The target is an N-acetyltransferase domain-containing protein from Actinomycetes, or possibly one domain of it. Its binding site spans a hydrophobic helix face, the edge of a sheet and neighboring loops. The binder is an 88-residue miniprotein. Every structure and binding effect here is computed rather than measured.

Target sequence: MCCTTFEACAAALDWLAGALPGEPVVLATQSANVASMRLAAKLGFTEVERFEAWGAEQWLGMWSPVTPSS

Starting binder: PIVLMAMRLDSMIYNVIPDPSDPSPAAFRRDARRIGRAASEELGVPPSSARFEGDVYTITFRVPPSILAHRSRRFMVRLMRRILQRLN

Here is the predicted structure of the unmutated complex.
Amino acid sequence: MCCTTFEACAAALDWLAGALPGEPVVLATQSANVASMRLAAKLGFTEVERFEAWGAEQWLGMWSPVTPSS
Amino acid sequence: PIVLMAMRLDSMIYNVIPDPSDPSPAAFRRDARRIGRAASEELGVPPSSARFEGDVYTITFRVPPSILAHRSRRFMVRLMRRILQRLN
């Protein structure tokens, strides 16, 4: 892997957010995955929902292009 | 895996990224393809592109105007939930 998972997610988020300002980005990961949960929080995703899917509790967060810089 | 979803113009785009903790490459590719299939079934269309670019699986769907017209935060949340629940 030539990038960390954080760098890959940050690049994807930047690309998605830049394409259509004002459109939300949704992230899903397992709530039990501490590394992924910390990554989502560091990128600025806030929790919207948790639900059971794919044999585990899933954490769903949302990133809004109008965040703390408002 | 970590799944990102966003709508861009007339497309719904998914990025599937391997977990930072302990992903098996083969398991990741299998899971990524399952996610793509579930998304296709939920949206009712085949993907316009689906490929691995390095460690990331990127899937793009062109969505019908009815989906574009009704997009909302709640719709996006419900869509992701339904996709993942198809994997049960």

The binder's first strand pairs with the target's Val26 and Ala28. Its second strand lies against the helix bearing the target's Ala12 and Leu16, and its third helix crosses the sheet toward the target's Trp54. Substitutions are always made in the binder, on the best design so far.

Do serine 11 to arginine and glutamine 85 to arginine add affinity? Yes, predicted affinity improves, and both carry forward. Position 11 still has no steady partner, while Arg85 inherits the glutamine's contacts with the target's Ala53 and the backbone of Glu52. The gain may be indirect: the binder's Leu4 trades the target's Phe45 for Ala12 and Leu16, and its Asp19 adds a hydrogen bond to the target's Asn33.

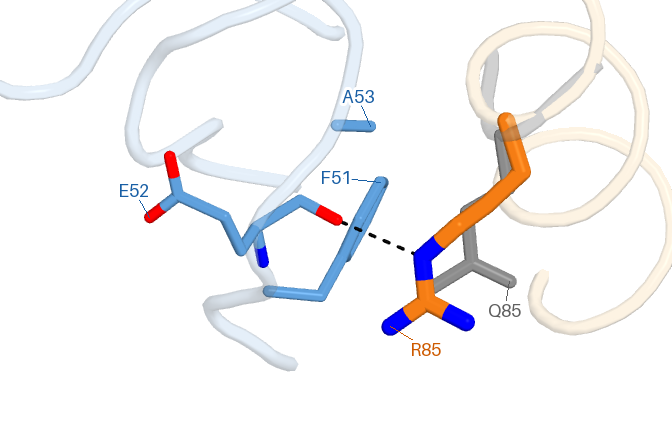
Glutamine 85 to arginine beside the target's Phe51, Glu52 and Ala53, with the old side chain gray, the new one orange and target residues blue. Only one of the repeated predictions is pictured each time, with dashes for its possible hydrogen bonds; some don't hold up in repeat predictions, and the text doesn't count them.

With arginine 8 to phenylalanine, isoleucine 17 to methionine and methionine 76 to glutamine, would the binder hold on more firmly? No, it is predicted to hold less firmly. Phe8 still meets the target's Ala19 and Leu20, Met17 still covers Ala8 and Cys9, and Gln76 only grazes the target. Such similar contacts leave the loss unexplained.

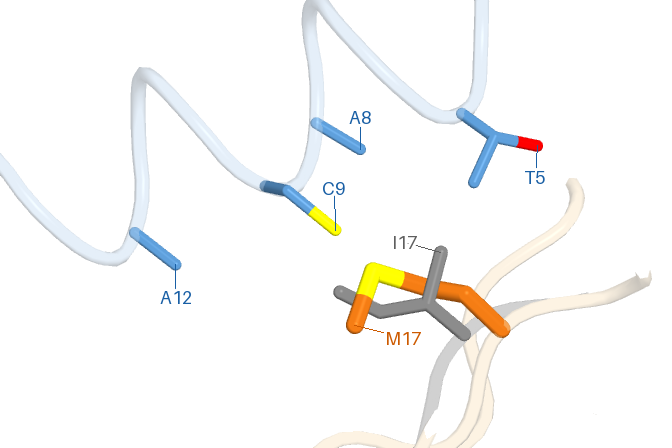
Isoleucine 17 to methionine near the target's Ala8 and Cys9.

Do aspartate 19 to histidine and leucine 87 to tyrosine weaken the interaction? Yes, the modelled interaction weakens greatly. His19, in a binder loop, keeps the hydrogen bonds to the target's Asn33 and Ser36 but gives up the negative charge. On the third helix, Tyr87 loses the leucine's contact with the target's Trp54, as does the binder's Pro1. Either the lost charge or the uncovered ring could be costly.

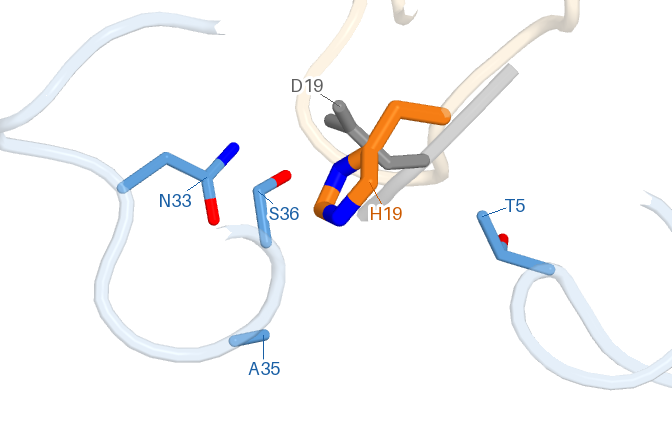
Aspartate 19 to histidine beside the target's Asn33 and Ser36.

Is there affinity to gain from serine 21 to arginine, arginine 34 to asparagine and arginine 81 to glutamine? No, computed affinity falls. Arg21 moves its hydrogen bond from the target's Asn33 to Gln30, and Asn34 gives up a faint touch on Trp54. Gln81 replaces a salt bridge to the target's Glu49 with a hydrogen bond. No single cause stands out.

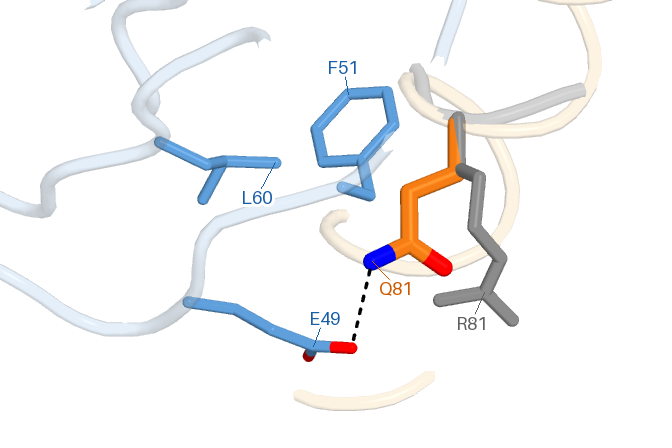
Arginine 81 to glutamine near the target's Glu49 and Phe51.

Would asparagine 15 to glutamate, phenylalanine 75 to glutamate and arginine 81 to asparagine give a firmer hold? Yes, a firmer hold is predicted, and this becomes the best design so far. Where the asparagine reached only the target's Ala12, the longer Glu15 also lies against Trp15 and Leu16, plausibly covering more of that helix. Position 75 remains without a steady contact. Asn81 hydrogen-bonds to the target's Glu49 and stays against Phe51, so the salt bridge there appears dispensable.

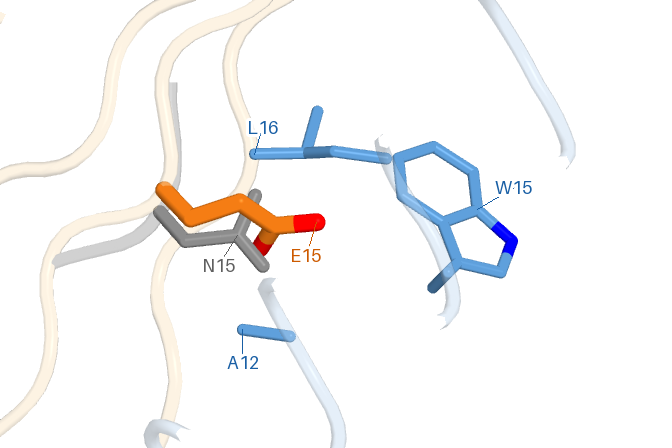
Asparagine 15 to glutamate against the target's Ala12, Trp15 and Leu16.

Do aspartate 31 to glutamine and arginine 73 to leucine loosen the complex? Yes, the prediction is for weaker binding. Gln31 stays against the target's Trp54. Leu73, on the third helix, retains the target's Met62 but loses Pro24 and cannot make the arginine's hydrogen bond to Ser64. Both substitutions also remove a charge, so the cause is uncertain.

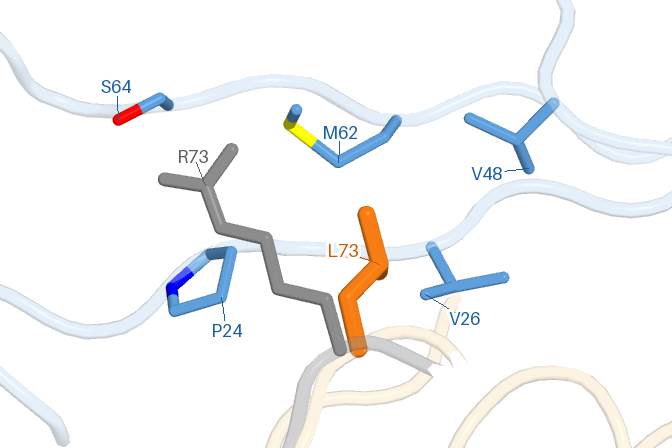
Arginine 73 to leucine near the target's Pro24, Met62 and Ser64.

Do leucine 87 to valine and asparagine 88 to glutamine raise affinity? No, they lower predicted affinity. The smaller Val87 still touches the target's Trp54, but Gln88 loses the asparagine's hydrogen bond to that residue's backbone and its contact with Ala53. The binder's Asp31 also leaves the ring, suggesting that this end of the interface depends on exact side-chain reach.

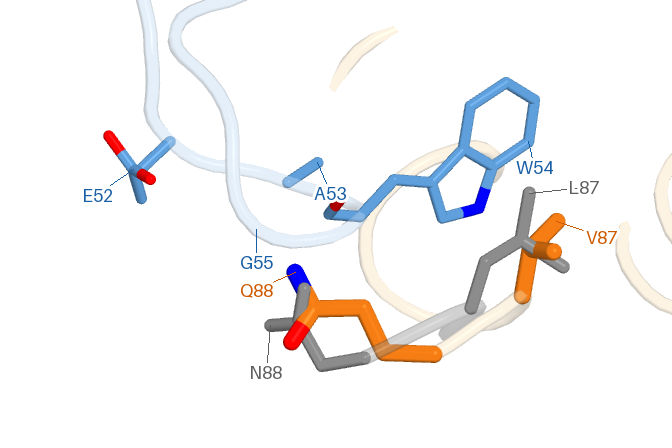
Leucine 87 to valine and asparagine 88 to glutamine around the target's Ala53 and Trp54.

With serine 21 to alanine, arginine 73 to histidine and leucine 84 to lysine, would the grip be firmer? No, the modelled grip is far looser. Ala21 changes little, and His73 loses the bond to the target's Ser64. Leu84 lay against the target's Phe51 and Gln58; the lysine bonds to Gln58 but leaves Phe51 for Trp54. A charge probably suits this hydrophobic spot poorly.

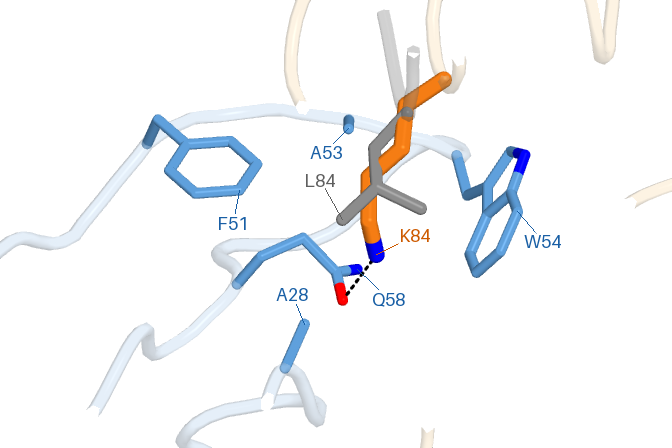
Leucine 84 to lysine among the target's Phe51, Trp54 and Gln58.

Do valine 3 to isoleucine, isoleucine 13 to valine and proline 20 to aspartate weaken the interaction? No, the computed interaction tightens, and all three are kept. Ile3 preserves the backbone pairing with the target's Ala28, Val13 still covers Trp15, Leu16 and Leu20, and Asp20 only brushes the target. The binder's Ile2 and Met5 regain the target's Leu39 and Val26 respectively, so the first strand may sit better.

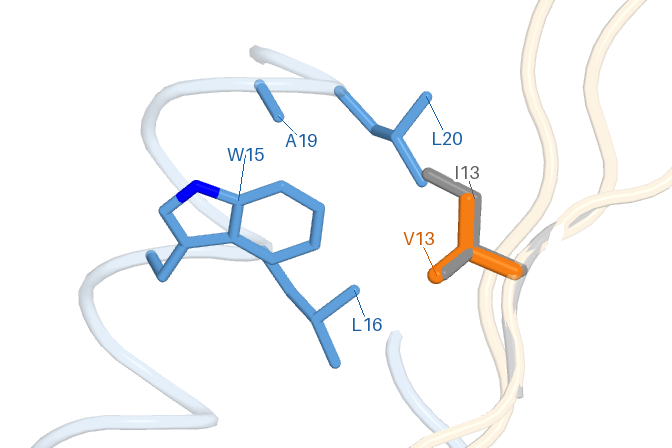
Isoleucine 13 to valine against the target's Trp15, Leu16 and Leu20.

Are arginine 11 to tryptophan, glutamate 15 to tryptophan and arginine 73 to lysine a route to higher affinity? No, expected affinity drops. The binder's Trp11 adds a contact with the target's Trp15, while position 15 keeps the same partners and Lys73 loses the bond to Ser64. The binder's Leu4 comes away from the target's Ala12 and Leu16, hinting that the bulky rings prop the surfaces apart.

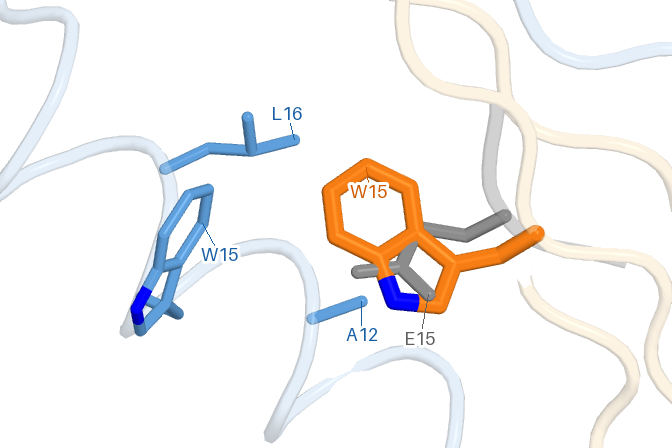
Glutamate 15 to tryptophan beside the target's Ala12, Trp15 and Leu16.

Would arginine 8 to glutamate and valine 77 to isoleucine secure the target more firmly? No, less firmly, by prediction. Ile77 keeps the valine's partners on the target's sheet and adds Met62. On the first strand, Glu8 loses the arginine's hydrogen bond to the backbone of the target's Pro21 and brings a negative charge beside Glu23. That repulsion may outweigh the extra packing.

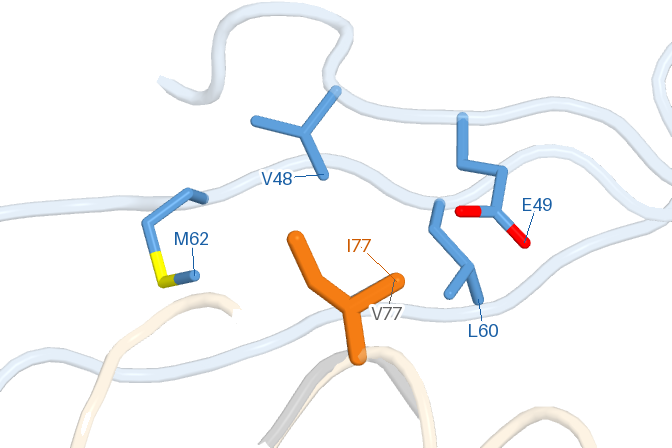
Valine 77 to isoleucine near the target's Val48, Leu60 and Met62.

Do methionine 5 to phenylalanine, serine 21 to tyrosine and arginine 73 to methionine weaken binding? No, predicted binding is essentially unaffected, and they are not carried forward. Phe5 keeps both backbone pairing and packing with the target's Val26. Tyr21 settles against the target's Gln30 and Asn33 and bonds to the backbone of Ala32, while Met73 loses the Ser64 bond. Gains and losses may cancel, or each may matter little.

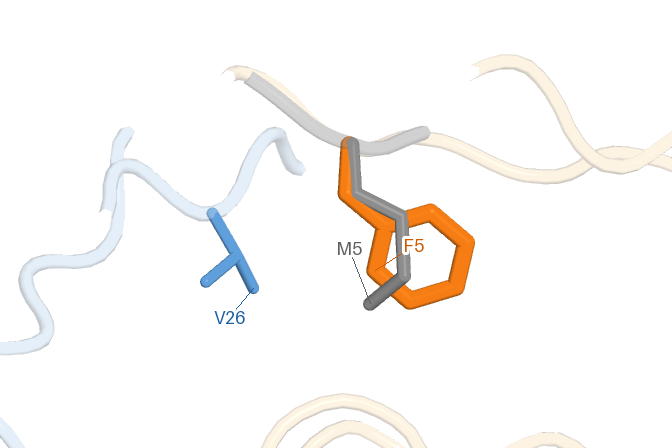
Methionine 5 to phenylalanine against the target's Val26.

Do valine 56 to phenylalanine and asparagine 81 to tryptophan bring a gain in affinity? No, modelled affinity declines. Phe56, on the fourth strand, reaches the target's Ala11 and Ala12, where the valine only skimmed Ala8. Trp81 stays on the target's Phe51 but loses the hydrogen bond to Glu49. Added hydrophobic bulk seems not to repay the lost polar contact.

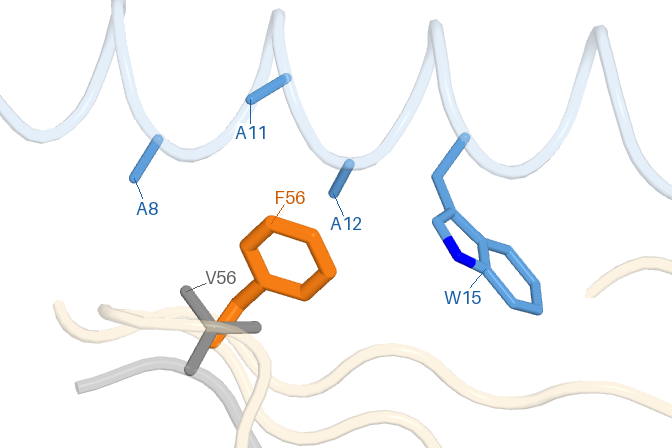
Valine 56 to phenylalanine near the target's Ala8, Ala11 and Ala12.

Given aspartate 19 to glutamine, arginine 73 to methionine and leucine 84 to threonine, would the binder cling more tightly? No, it is predicted to cling far less tightly. Gln19 keeps the target's Ser36 but swaps Asn33 for Thr29. The small, polar Thr84 still touches the target's Phe51 but trades Gln58 for Ala53. Met73 again lacks the Ser64 bond, but it was tolerated earlier, so positions 19 and 84 are the likelier causes.

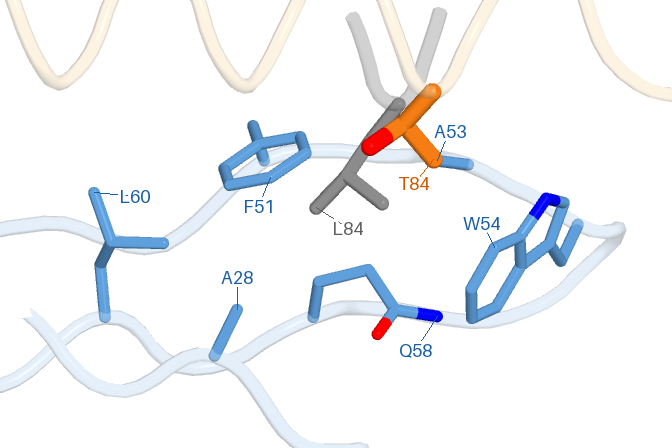
Leucine 84 to threonine near the target's Phe51, Ala53 and Gln58.

Do alanine 6 to leucine, aspartate 19 to tyrosine and leucine 84 to aspartate weaken the interaction? Yes, severely in the prediction, which finds no reliable bound arrangement. New contacts therefore cannot be read. Crowding on the first strand, a ring in place of the aspartate that bonded to the target's Asn33 and Ser36, and a charge beside its Phe51 could each contribute.

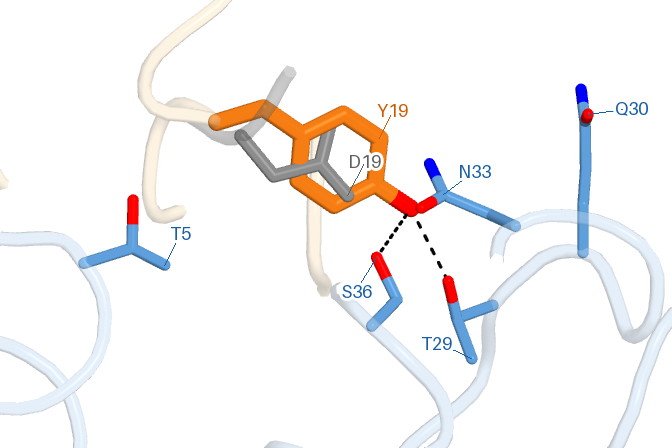
Aspartate 19 to tyrosine, with the target's Asn33 and Ser36.

Do leucine 4 to tryptophan and aspartate 19 to alanine improve affinity? No, computed affinity falls sharply. Trp4 reaches the target's Cys9, Leu13, Leu43 and Phe45 but leaves Ala12 and Leu16, and the binder's Glu15 slips off the target's Trp15 and Leu16. The ring may be too large for this space between helix and sheet. Meanwhile, Ala19 cannot make the aspartate's bonds to the target's Asn33 and Ser36.

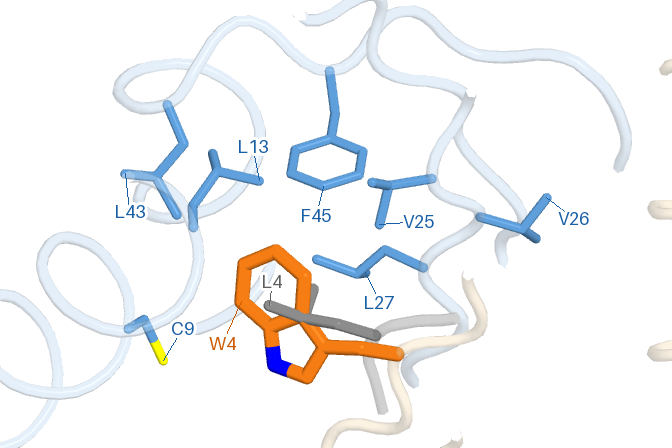
Leucine 4 to tryptophan among the target's Cys9, Leu13, Leu27 and Phe45.

Would proline 18 to glutamate, methionine 80 to glutamine and arginine 85 to isoleucine make for a firmer hold? No, the expected hold is weaker. Glu18 loses the proline's backbone hydrogen bond to the target's Thr5, and position 85 remains marginal. Gln80 keeps the target's Leu60 but loses Ala28, placing an amide on a hydrophobic patch that probably suits methionine better.

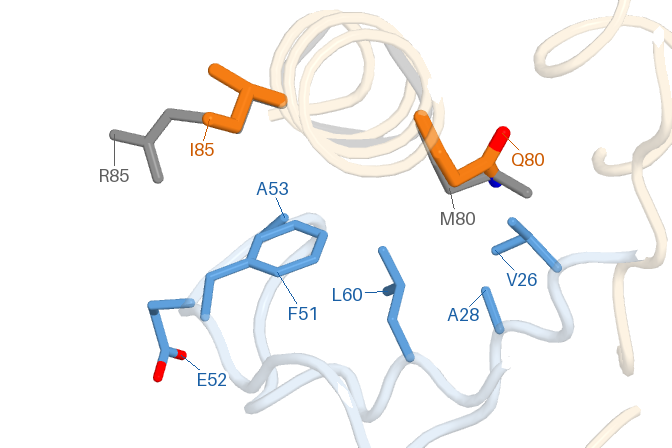
Methionine 80 to glutamine and arginine 85 to isoleucine, with the target's Ala28, Phe51, Ala53 and Leu60.

Do methionine 7 to phenylalanine, glutamate 15 to alanine and asparagine 81 to aspartate weaken the interaction? Yes, the predicted interaction weakens. Position 7 hardly meets the target in either form. Ala15 is too short to cover the target's Ala12, Trp15 and Leu16, and Asp81 replaces a hydrogen bond to Glu49 with a like charge nearby. Lost packing and repulsion are both plausible causes.

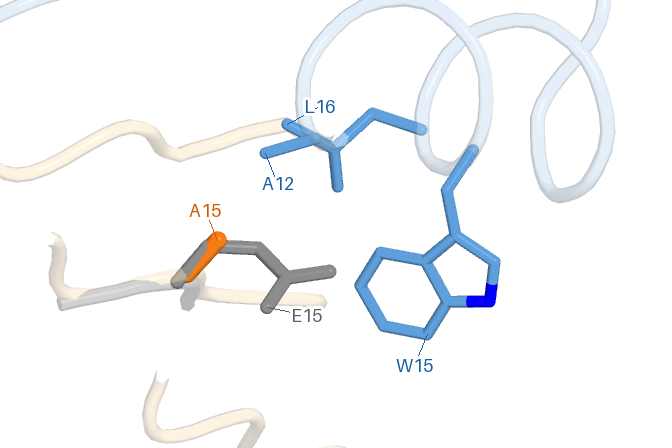
Glutamate 15 to alanine facing the target's Ala12, Trp15 and Leu16.

The best design overall is the one that introduced Ile3, Val13 and Asp20, and it also carries Arg11, Glu15, Glu75, Asn81 and Arg85. It is predicted to bind far better than the starting design, with a confidently modelled interface.

Final binder: PIILMAMRLDRMVYEVIPDDSDPSPAAFRRDARRIGRAASEELGVPPSSARFEGDVYTITFRVPPSILAHRSRREMVRLMNRILRRLN

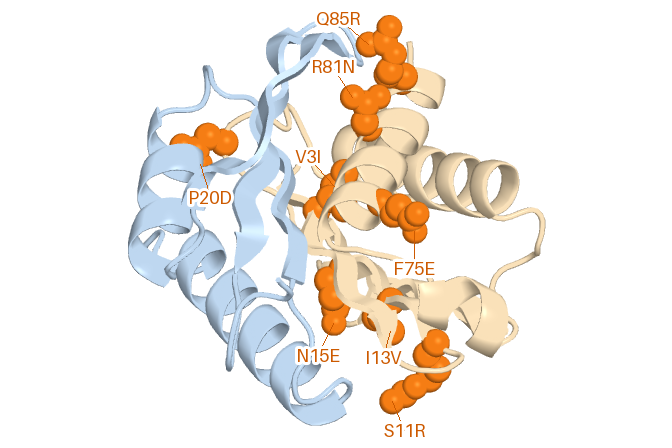
The final complex, with the target pale blue, the binder pale orange and side chains that differ from the start as orange spheres.

Since substitutions always came in groups, preferences at single positions remain inferences. The predictions favor a binder strand paired with the target's Val26 and Ala28, with moderate hydrophobic side chains at binder positions 2, 4, 13 and 17 and glutamate at 15 covering the target's helix and sheet edge. On the binder's third helix, they favor Met80 against the target's Ala28 and Leu60, Leu84 against Phe51, and Leu87 against Trp54.

Around that core, they favor well-matched polar residues: the binder's Asp19 at the target's Asn33 and Ser36, Arg8 near Pro21 and Glu23, Asn81 at Glu49, and Asn88 at the backbone of Trp54. Every design that replaces Asp19 or Leu84 is predicted to bind far worse. The predictions also argue against tryptophan at binder positions 4, 11, 15 and 81, polar side chains at 80 and 84, and negative charges facing the target's Glu23 or Glu49.